# Side-chain replacements in an antibody Fv against a Lokiarchaeota PCI domain-containing protein

The binding site on this PCI domain-containing protein from Candidatus Lokiarchaeota poses a problem of mixed chemistry. Its helices present tyrosine and histidine rings among polar and basic side chains, next to a loop rich in aspartate. A binder has to cover the rings while offering partners to the polar groups that it shields from water.

Target sequence: MDTNDFVKDLNDAQELMRNEKYQAALVILGRLKEADKVGDFDYNLTHKLYQLISNSQSLYNQQKVLRAIKIISQEQKSISFLDLKEFVKKKEKVEIDMQILRREVEILILRSLIECKIEGNKIVF

Starting Fv: VH: QVQLQQSGPRLVRPSQTLSLTCAISGDSVTSEGIEWSWIRQSPSRGLEWLGRTTWYSEWYNKYAVSVESRITVNPDTSRNQFTLQLNSVTPEDTALYYCARWLDDGFSFGALAYWGQGTLVTVSS VL: QSALTQPASVSGSPGQSITISCTGTSSGGVSMGYVHWYQQHPDKAPKVLLYEVSKRPSGVSSRFSGSKSGNTASLTISGLQAEDQADYHCQSLESNKRTVFGGGTKLTVL

Modelled complex:
């Protein structure tokens, strides 16, 4: 894989992200991560790759967490982060680290996609 | 604003593990894309970069070839610090050790603007 | 045995201009577009002086300038002053994304 192919694939992943197709973007970015391990690409491209992986994963997590919270808030007044993690793992088949999960909920609140408050280790609806 | 405060032993015996800590204030070790590095300095070798860690929703580490088999750079998010562990030390590891942080987010790769105060470590019987 | 070579020492008189070189080896795969320069006074941590060959951080005097030709980067200090007496280090990236420093240059102001 040469630099032109690497840049093209980065741009394709960004287009998928723009269309909210984060899992498809992560497939491309995963291949680029392996190519970056053995290739001699400019360090600017490596940092851009890592940034796109991080952003795509976070937005993918947010989609799953948002779906979970919409279900939970219909039946409960609050949920702990531990119970939310287990619910997302069971329903969405994704295990999200506790610190990342907290960050994803905070971002969803800042984006006004959910209306809740974080009180200690709980989310209150 | 950003300050780096080092701590750790000043005398380590040969074959033991050298452990140094860099405490961060005015920034977070999980700031997206920031490079956190360890460097050492000796009269015979000058400045020698040892390794770095960078957070992009997971930790990305890079180590100097000369120490790659013996070094670990460990972030600690709960204490907002990062540590150097260097195994199987010899008298040739005697040096002044610095921790350092990258100058800018995503633009000036490898430029180290924030430095700890330095820790002189002697490896001797 | 660094992939970046600097002279061990240089000297100059007050008011003169001096130049410190930093040369990458072709076999080292060093990226000379990411050369950084540090000034280090005795018993102090290094301080970034220039980054990306020629860019000056806020607070660094315009007496310090940088340039590159081929595999050699140069730090020029014009209007040399007594406080410029220090060690000067160049730094760059190897092609494997590892950081490398030059051996350092001791500047003596006569």
């Amino acid at each position: 894989m040469d630099t032109n192919d690497f840049v093209k694939d980065l741009n394709d992943a960004q287009e998928l992200m723009r269309n909210e197709k984060y899992q498809a973007a992560l497939v491309i970015l995963g291949r680029l991560k392996e190519a970056d391990k053995v290739g001699d690409f400019d360090y600017n491209l490596t940092h851009k790759l890592y940034q796109l992986i991080s952003n795509s994963q976070s937005l993918y997590n947010q989609q799953k967490v948002l779906r979970a919270i919409k279900i939970i808030s219909q039946e409960q007044k609050s949920i702990s982060f531990l119970d939310l993690k287990e619910f997302v793992k069971k329903k969405e088949k994704v295990e999200i680290d506790m610190q990342i999960l907290r960050r994803e909920v905070e971002i969803l609140i800042l984006r006004s996609l959910i209306e809740c408050k974080i009180e200690g280790n709980k989310i209150v609806f | 604003q950003v300050q780096l405060q080092q701590s750790g032993p000043r005398l380590v015996r040969p074959s033991q593990t050298l452990s140094l800590t860099c405490a961060i204030s005015g920034d977070s070790v999980t700031s997206e894309g920031i490079e956190w590095s360890w460097i050492r300095q000796s009269p015979s070798r000058g400045l020698e970069w040892l390794g770095r860690t960078t957070w992009y929703s997971e930790w990305y580490n890079k180590y100097a070839v000369s120490v790659e088999s013996r070094i670990t750079v460990n972030p600690d998010t709960s204490r907002n610090q990062f540590t150097l562990q260097l195994n199987s030390v010899t008298p040739e590891d005697t040096a002044l050790y610095y921790c350092a942080r990258w100058l800018d987010d995503g633009f000036s790769f490898g430029a180290l603007a924030y430095w700890g105060q330095g820790t002189l470590v002697t490896v001797s019987s | 045995q660094s992939a970046l070579t600097q002279p061990a020492s240089v000297s100059g008189s007050p008011g003169q201009s001096i130049t410190i070189s930093c040369t990458g080896t072709s076999s080292g795969g060093v990226s000379m577009g990411y050369v950084h320069w540090y000034q280090q006074h005795p018993d102090k941590a290094p301080k970034v002086l220039l980054y990306e060959v020629s860019k000056r951080p806020s607070g660094v005097s315009s007496r310090f300038s940088g340039s590159k030709s081929g595999n050699t980067a140069s730090l020029t200090i014009s209007g040399l002053q007594a406080e410029d007496q220090a060690d000067y280090h160049c730094q760059s990236l190897e092609s494997n994304k590892r950081t490398v420093f030059g051996g350092g240059t001791k500047l003596t102001v006569l």

All structures and binding effects described here are computed, and none has been measured. HC and LC denote the binder's heavy and light chains, each numbered sequentially rather than by an antibody scheme.

In the starting model, CDR-H2 lies along the helix bearing target His47, Tyr50, Gln51 and Ser54, and also reaches target Lys33 and Arg103. CDR-H3 and the light chain gather around target Tyr43 and its neighbours. Each design below is made from the best design so far and compared with it.

## LC Gly33 to Asn

Should LC Gly33 to Asn be adopted, the target is predicted to be held more tightly. Neither residue makes a lasting target contact from this CDR-L1 position. Elsewhere, LC Lys97 gains a hydrogen bond to the backbone of target Asp36 and stops packing against target Thr46. Asparagine may restrain the loop more than glycine does, but the contacts do not establish a cause. The replacement is carried forward.

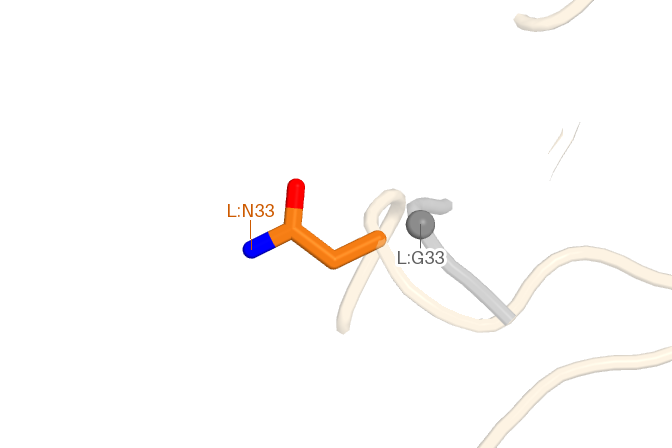
LC Gly33 to Asn, with the old side chain gray and the new one orange; target residues, blue in close-ups, are too distant to appear here. Each close-up shows one of several predicted models, with close polar atoms joined by dashes; the discussion ignores those that don't recur across predictions.

## HC Tyr56 to Lys

For HC Tyr56 to Lys, the computed consequence for complex formation is a large loss. The CDR-H2 tyrosine hydrogen-bonds to target His47 and rests against target His47, Tyr50, Gln51 and Ser54. The lysine variant cannot be placed reliably on the target, so its contacts are unknown. A flexible, charged chain is probably a poor substitute for a broad ring lying along a helix. HC Tyr56 stays.

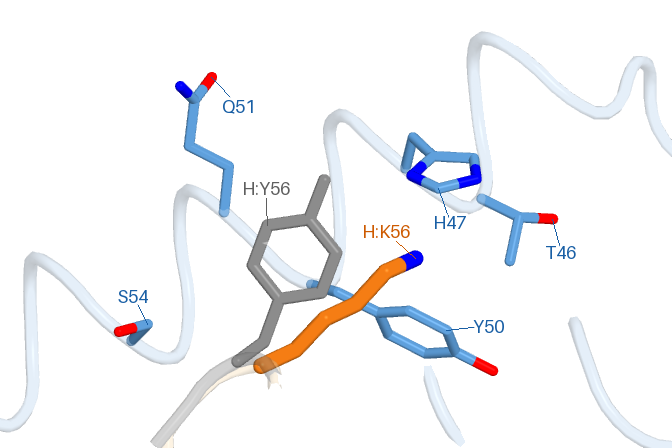
HC Tyr56 to Lys, laid onto the earlier design's pose beside target Thr46, His47, Tyr50, Gln51 and Ser54.

## HC Ser57 to Lys and LC Leu93 to Thr

Combining HC Ser57 to Lys with LC Leu93 to Thr sharply reduces predicted affinity. The serine, in CDR-H2, sits against target Ser54 and hydrogen-bonds to it and to target Arg103. The leucine, in CDR-L3, packs against target Tyr43. The variant has no dependable bound structure. Lysine may crowd the helix and repel the arginine, while threonine offers the tyrosine less nonpolar surface, but their effects cannot be separated. Neither is kept.

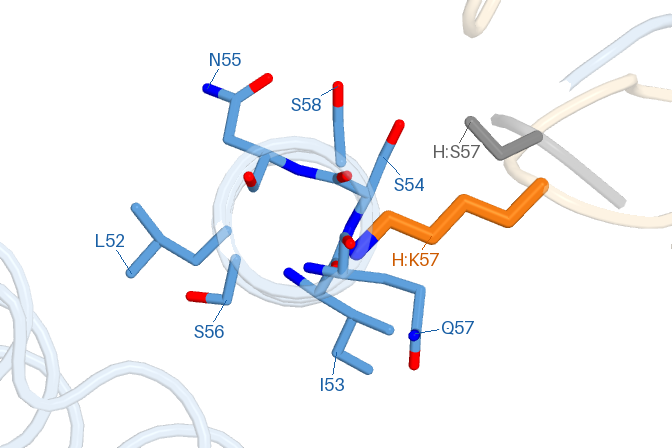
HC Ser57 to Lys, overlaid on the earlier design's pose, with target Leu52 through Ser58.

## HC Trp102 to Asn

With HC Trp102 to Asn, the verdict is that predicted binding stays about steady. The CDR-H3 tryptophan packs against target His47, whereas asparagine makes no persistent contact. LC Lys97 also loses its hydrogen bond to the backbone of target Asp36. The large indole ring thus appears to bring little net benefit despite touching the target. The best design so far retains tryptophan.

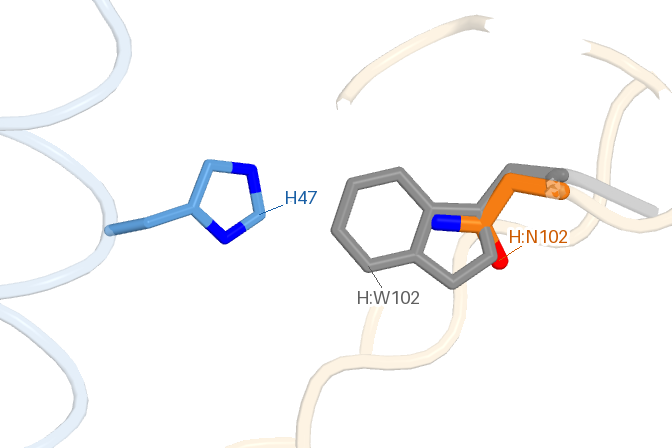
HC Trp102 to Asn, with target His47.

## HC Tyr56 to Thr and HC Tyr60 to Val

HC Tyr56 to Thr together with HC Tyr60 to Val puts modelled binding far below that of the best design so far. Both CDR-H2 rings contact target Tyr50, with HC Tyr56 also bonding to target His47 and HC Tyr60 lying against target Lys33. No trustworthy pose emerges for the variant, whose short, branched side chains probably cannot span this surface. The result agrees with the earlier loss at HC position 56, although it does not isolate the role of HC Tyr60. Both tyrosines remain.

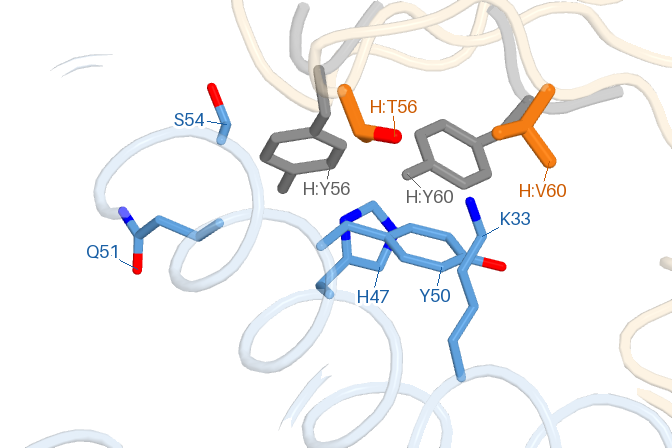
HC Tyr56 to Thr and HC Tyr60 to Val, placed on the earlier design's pose with target Lys33, His47, Tyr50, Gln51 and Ser54.

## HC Phe109 to Gln and LC Leu93 to Trp

Predicted binding with HC Phe109 to Gln and LC Leu93 to Trp worsens. The CDR-H3 phenylalanine covers target Tyr43, Asn44 and His47, and the leucine meets the same tyrosine. The variant's placement is too uncertain to assign new contacts. Tryptophan may be too bulky for the leucine's space, or glutamine too polar for the phenylalanine's, and either could explain the decline. The pair is set aside.

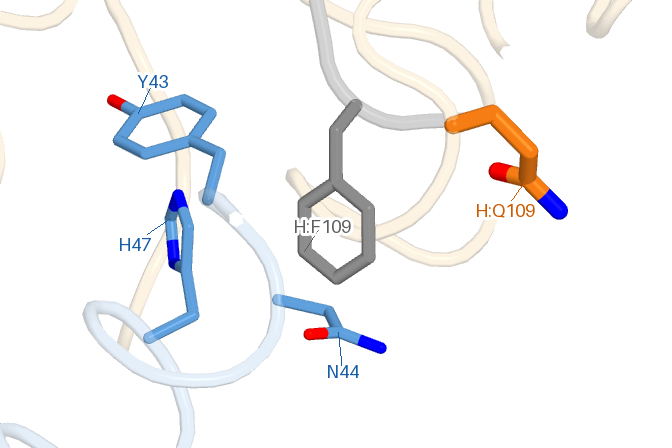
HC Phe109 to Gln, superimposed on the earlier design's pose near target Tyr43, Asn44 and His47.

## HC Phe107 to Asn

Should HC Phe107 to Asn be adopted, the target is expected to be held much more tightly. Neither side chain at this CDR-H3 position engages the target consistently, and the only contact change is that LC Lys97 loses its bond to the backbone of target Asp36. The contacts therefore do not explain the gain. A small polar residue may favor a loop shape better suited to binding. HC Asn107 joins LC Asn33 in the best design so far.

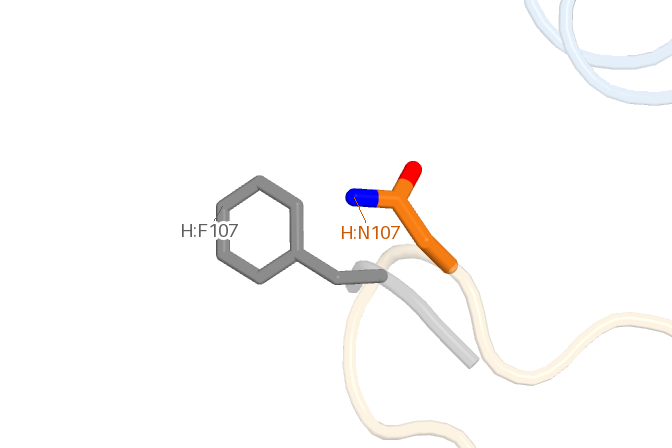
HC Phe107 to Asn, with no target residue near enough to draw.

## HC Ser108 to Thr and HC Phe109 to Gly

For HC Ser108 to Thr with HC Phe109 to Gly, the predicted effect on complex formation is a heavy loss. The serine has no stable target contact, while glycine removes the ring that covers target Tyr43, Asn44 and His47. The variant yields no reliable binding geometry. An unfilled space, or a branched residue next to a flexible one, could disturb CDR-H3, but neither replacement can be blamed alone. This design is dropped.

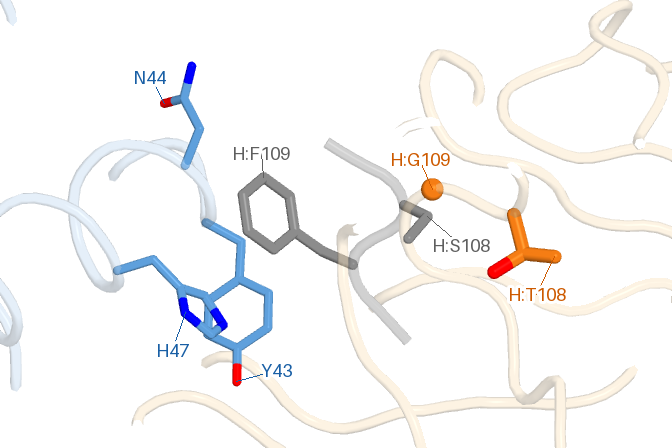
HC Ser108 to Thr and HC Phe109 to Gly, laid onto the earlier design's pose with target Tyr43, Asn44 and His47.

## HC Trp102 to Asn and HC Phe109 to Gly

Pairing HC Trp102 to Asn with HC Phe109 to Gly enhances predicted affinity. Both rings had packed against target His47, and their small successors only graze target Tyr43. The surrounding contacts shift, however. The backbone of HC Gly110 now hydrogen-bonds to target Tyr43, and LC Tyr34 packs against that ring and recovers a hydrogen bond to target Asn44 seen in the starting model. HC Arg52 gives up its hydrogen bond and packing with target Tyr43.

Removing both bulky groups plausibly lets CDR-H3 settle differently around the target tyrosine. HC Asn102 alone is about neutral in an earlier background, and HC Gly109 fares badly alongside HC Thr108 and Trp102, so the benefit seems to depend on context. Both replacements are carried forward.

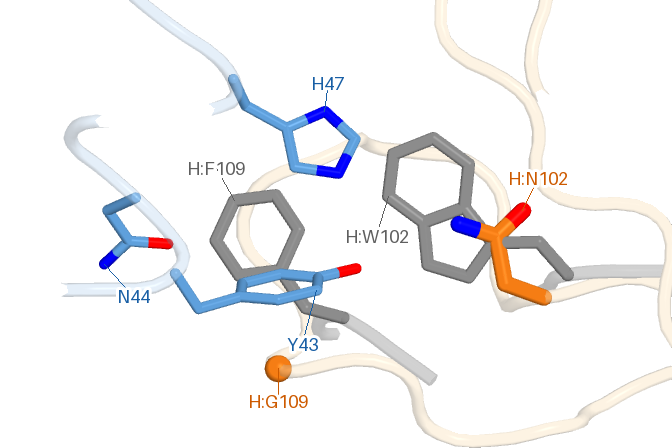
HC Trp102 to Asn and HC Phe109 to Gly, with target Tyr43, Asn44 and His47.

## HC Gly33 to Gln and HC Ser57 to Gln

For HC Gly33 to Gln plus HC Ser57 to Gln, the computed verdict is much weaker binding. In CDR-H1, the glycine brushes target His47, and glutamine adds only a light touch on target Gln51. HC Gln57 packs against target Ser54, Gln57 and Ile100 but lacks the serine's hydrogen bonds to target Ser54 and Arg103. The added packing probably fails to repay those bonds. Both designs that lengthen HC Ser57 fare poorly, though each includes another replacement. Neither glutamine is retained.

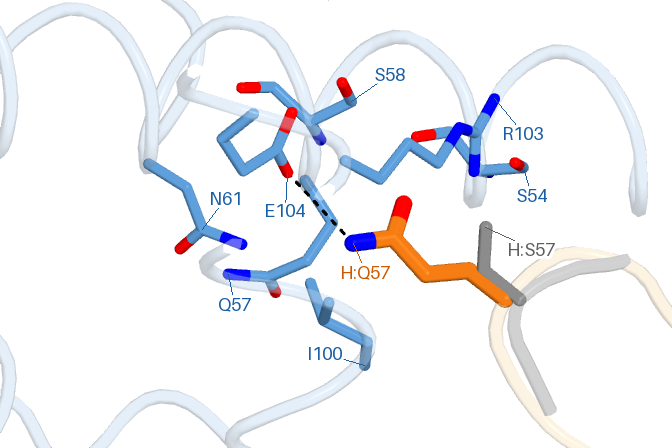
HC Ser57 to Gln, among target residues including Ser54, Gln57, Ile100 and Arg103.

## HC Asn107 to Gln and LC Lys97 to Asn

HC Asn107 to Gln with LC Lys97 to Asn leaves predicted binding roughly level with the best design so far. HC Asn107 by now lightly touches target Asn44, as does glutamine. In CDR-L3, asparagine preserves the lysine's hydrogen bond to the backbone of target Phe41 and its packing against target Tyr43. It loses the salt bridge to target Asp36 and the contacts with target Thr46. Unless the glutamine compensates, these add little, perhaps because pairing polar groups costs them their hydration. The pair is not adopted.

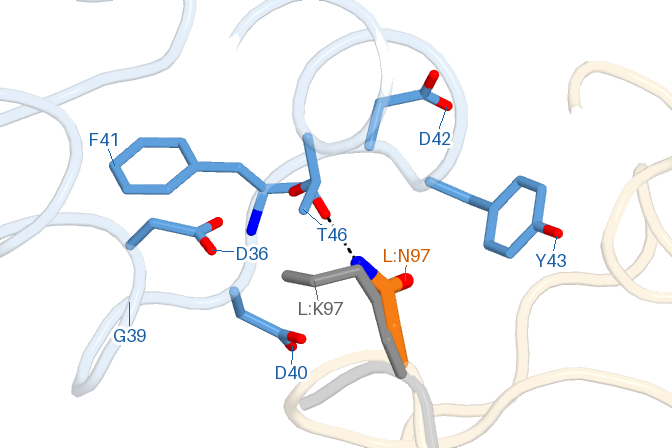
LC Lys97 to Asn, with target Asp36, Gly39 through Tyr43, and Thr46.

## LC Tyr34 to Phe

Modelled binding with LC Tyr34 to Phe worsens. The CDR-L1 tyrosine hydrogen-bonds to target Asp42 and Asn44 and packs against target Asp42 and Tyr43. Phenylalanine lacks only the hydroxyl, yet it merely skims target Asp42 and Asn44. The hydroxyl, which can both donate and accept hydrogen bonds, appears to satisfy these polar residues and hold the ring in place. LC Tyr34 stays.

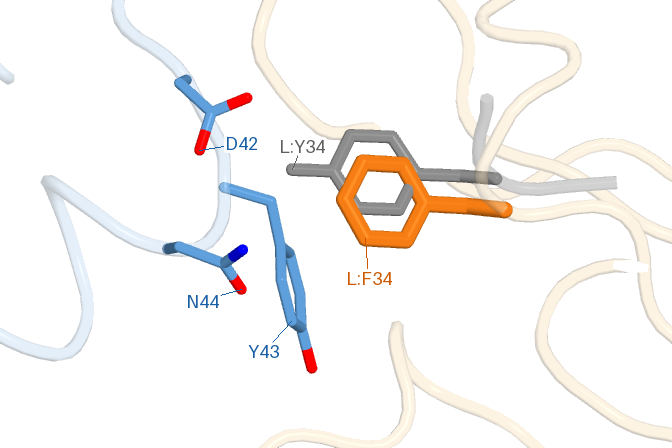
LC Tyr34 to Phe, with target Asp42, Tyr43 and Asn44.

## LC Leu93 to Ile

Should LC Leu93 to Ile be adopted, the target is predicted to be held about as tightly. Both isomers pack against target Tyr43, which suggests that the position tolerates different branching when size and nonpolar character are preserved. Leucine is retained.

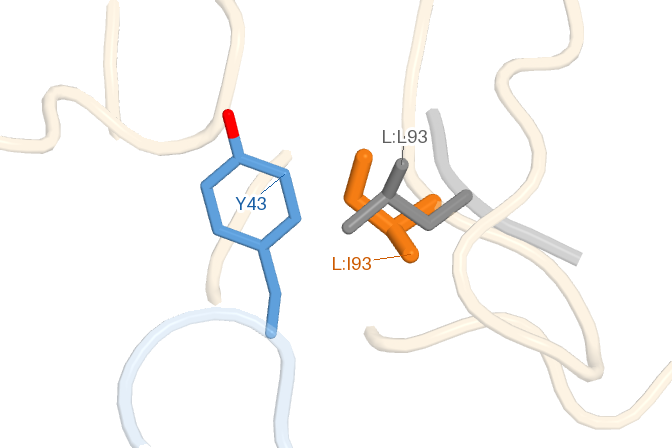
LC Leu93 to Ile, with target Tyr43.

## HC Gly106 to Ala

HC Gly106 to Ala makes essentially no difference to computed complex formation. Neither residue keeps contact with the target, and CDR-H3 seems to accommodate the extra methyl group without benefit. Glycine is retained.

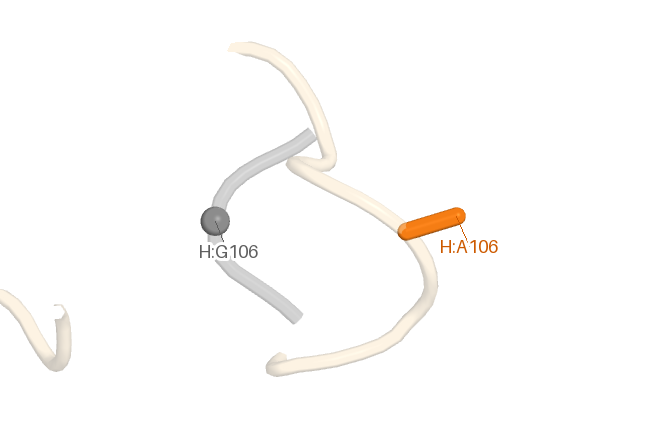
HC Gly106 to Ala, with the old binder laid onto the new pose and no target residue close enough to show.

## The resulting design and what the target favors

The best design overall carries LC Gly33 to Asn, HC Trp102 to Asn, HC Phe107 to Asn and HC Phe109 to Gly. Its predicted binding is far better than that of the starting Fv, and its interface is modelled with confidence.

Final Fv: VH: QVQLQQSGPRLVRPSQTLSLTCAISGDSVTSEGIEWSWIRQSPSRGLEWLGRTTWYSEWYNKYAVSVESRITVNPDTSRNQFTLQLNSVTPEDTALYYCARNLDDGNSGGALAYWGQGTLVTVSS VL: QSALTQPASVSGSPGQSITISCTGTSSGGVSMNYVHWYQQHPDKAPKVLLYEVSKRPSGVSSRFSGSKSGNTASLTISGLQAEDQADYHCQSLESNKRTVFGGGTKLTVL

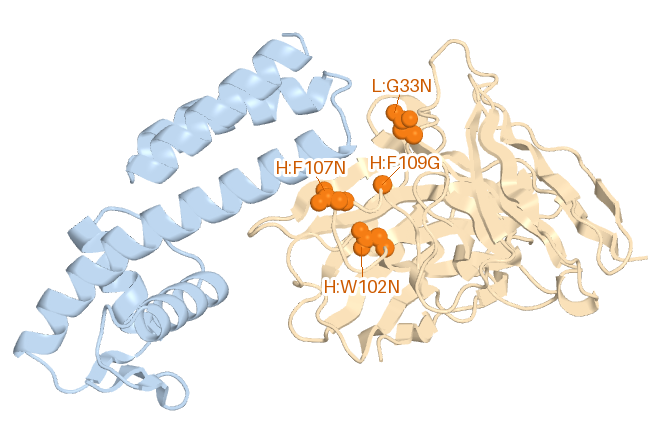
The whole final complex, with the target pale blue, the binder pale orange and side chains that differ from the start as orange spheres.

The predictions favor aromatic side chains in CDR-H2, where HC Tyr56 and Tyr60 cover the helix around target Tyr50, and a small hydrogen-bonding residue, HC Ser57, facing target Ser54 and Arg103. Among these, only HC Tyr56 is tested alone. Untested supporting contacts link HC Glu32 to target Ser54, HC Glu35 to target Tyr43 and His47, HC Glu58 to target Lys33, and the LC Asn96 backbone to target Asp40.

Around target Tyr43, the models favor the hydroxyl-bearing ring of LC Tyr34 and a medium aliphatic side chain at LC position 93, while the charge of LC Lys97 appears dispensable. In CDR-H3 they prefer less aromatic bulk: an amide at HC position 107, and HC Asn102 together with Gly109, with the neighbouring backbone bonding to target Tyr43. Asparagine is also favored over glycine at LC position 33, despite making no lasting contact.

The predictions argue against trading the CDR-H2 tyrosines for charged or short residues, lengthening HC Ser57, removing the LC Tyr34 hydroxyl, or assuming that a replacement at HC position 109 will behave alike whatever its neighbours.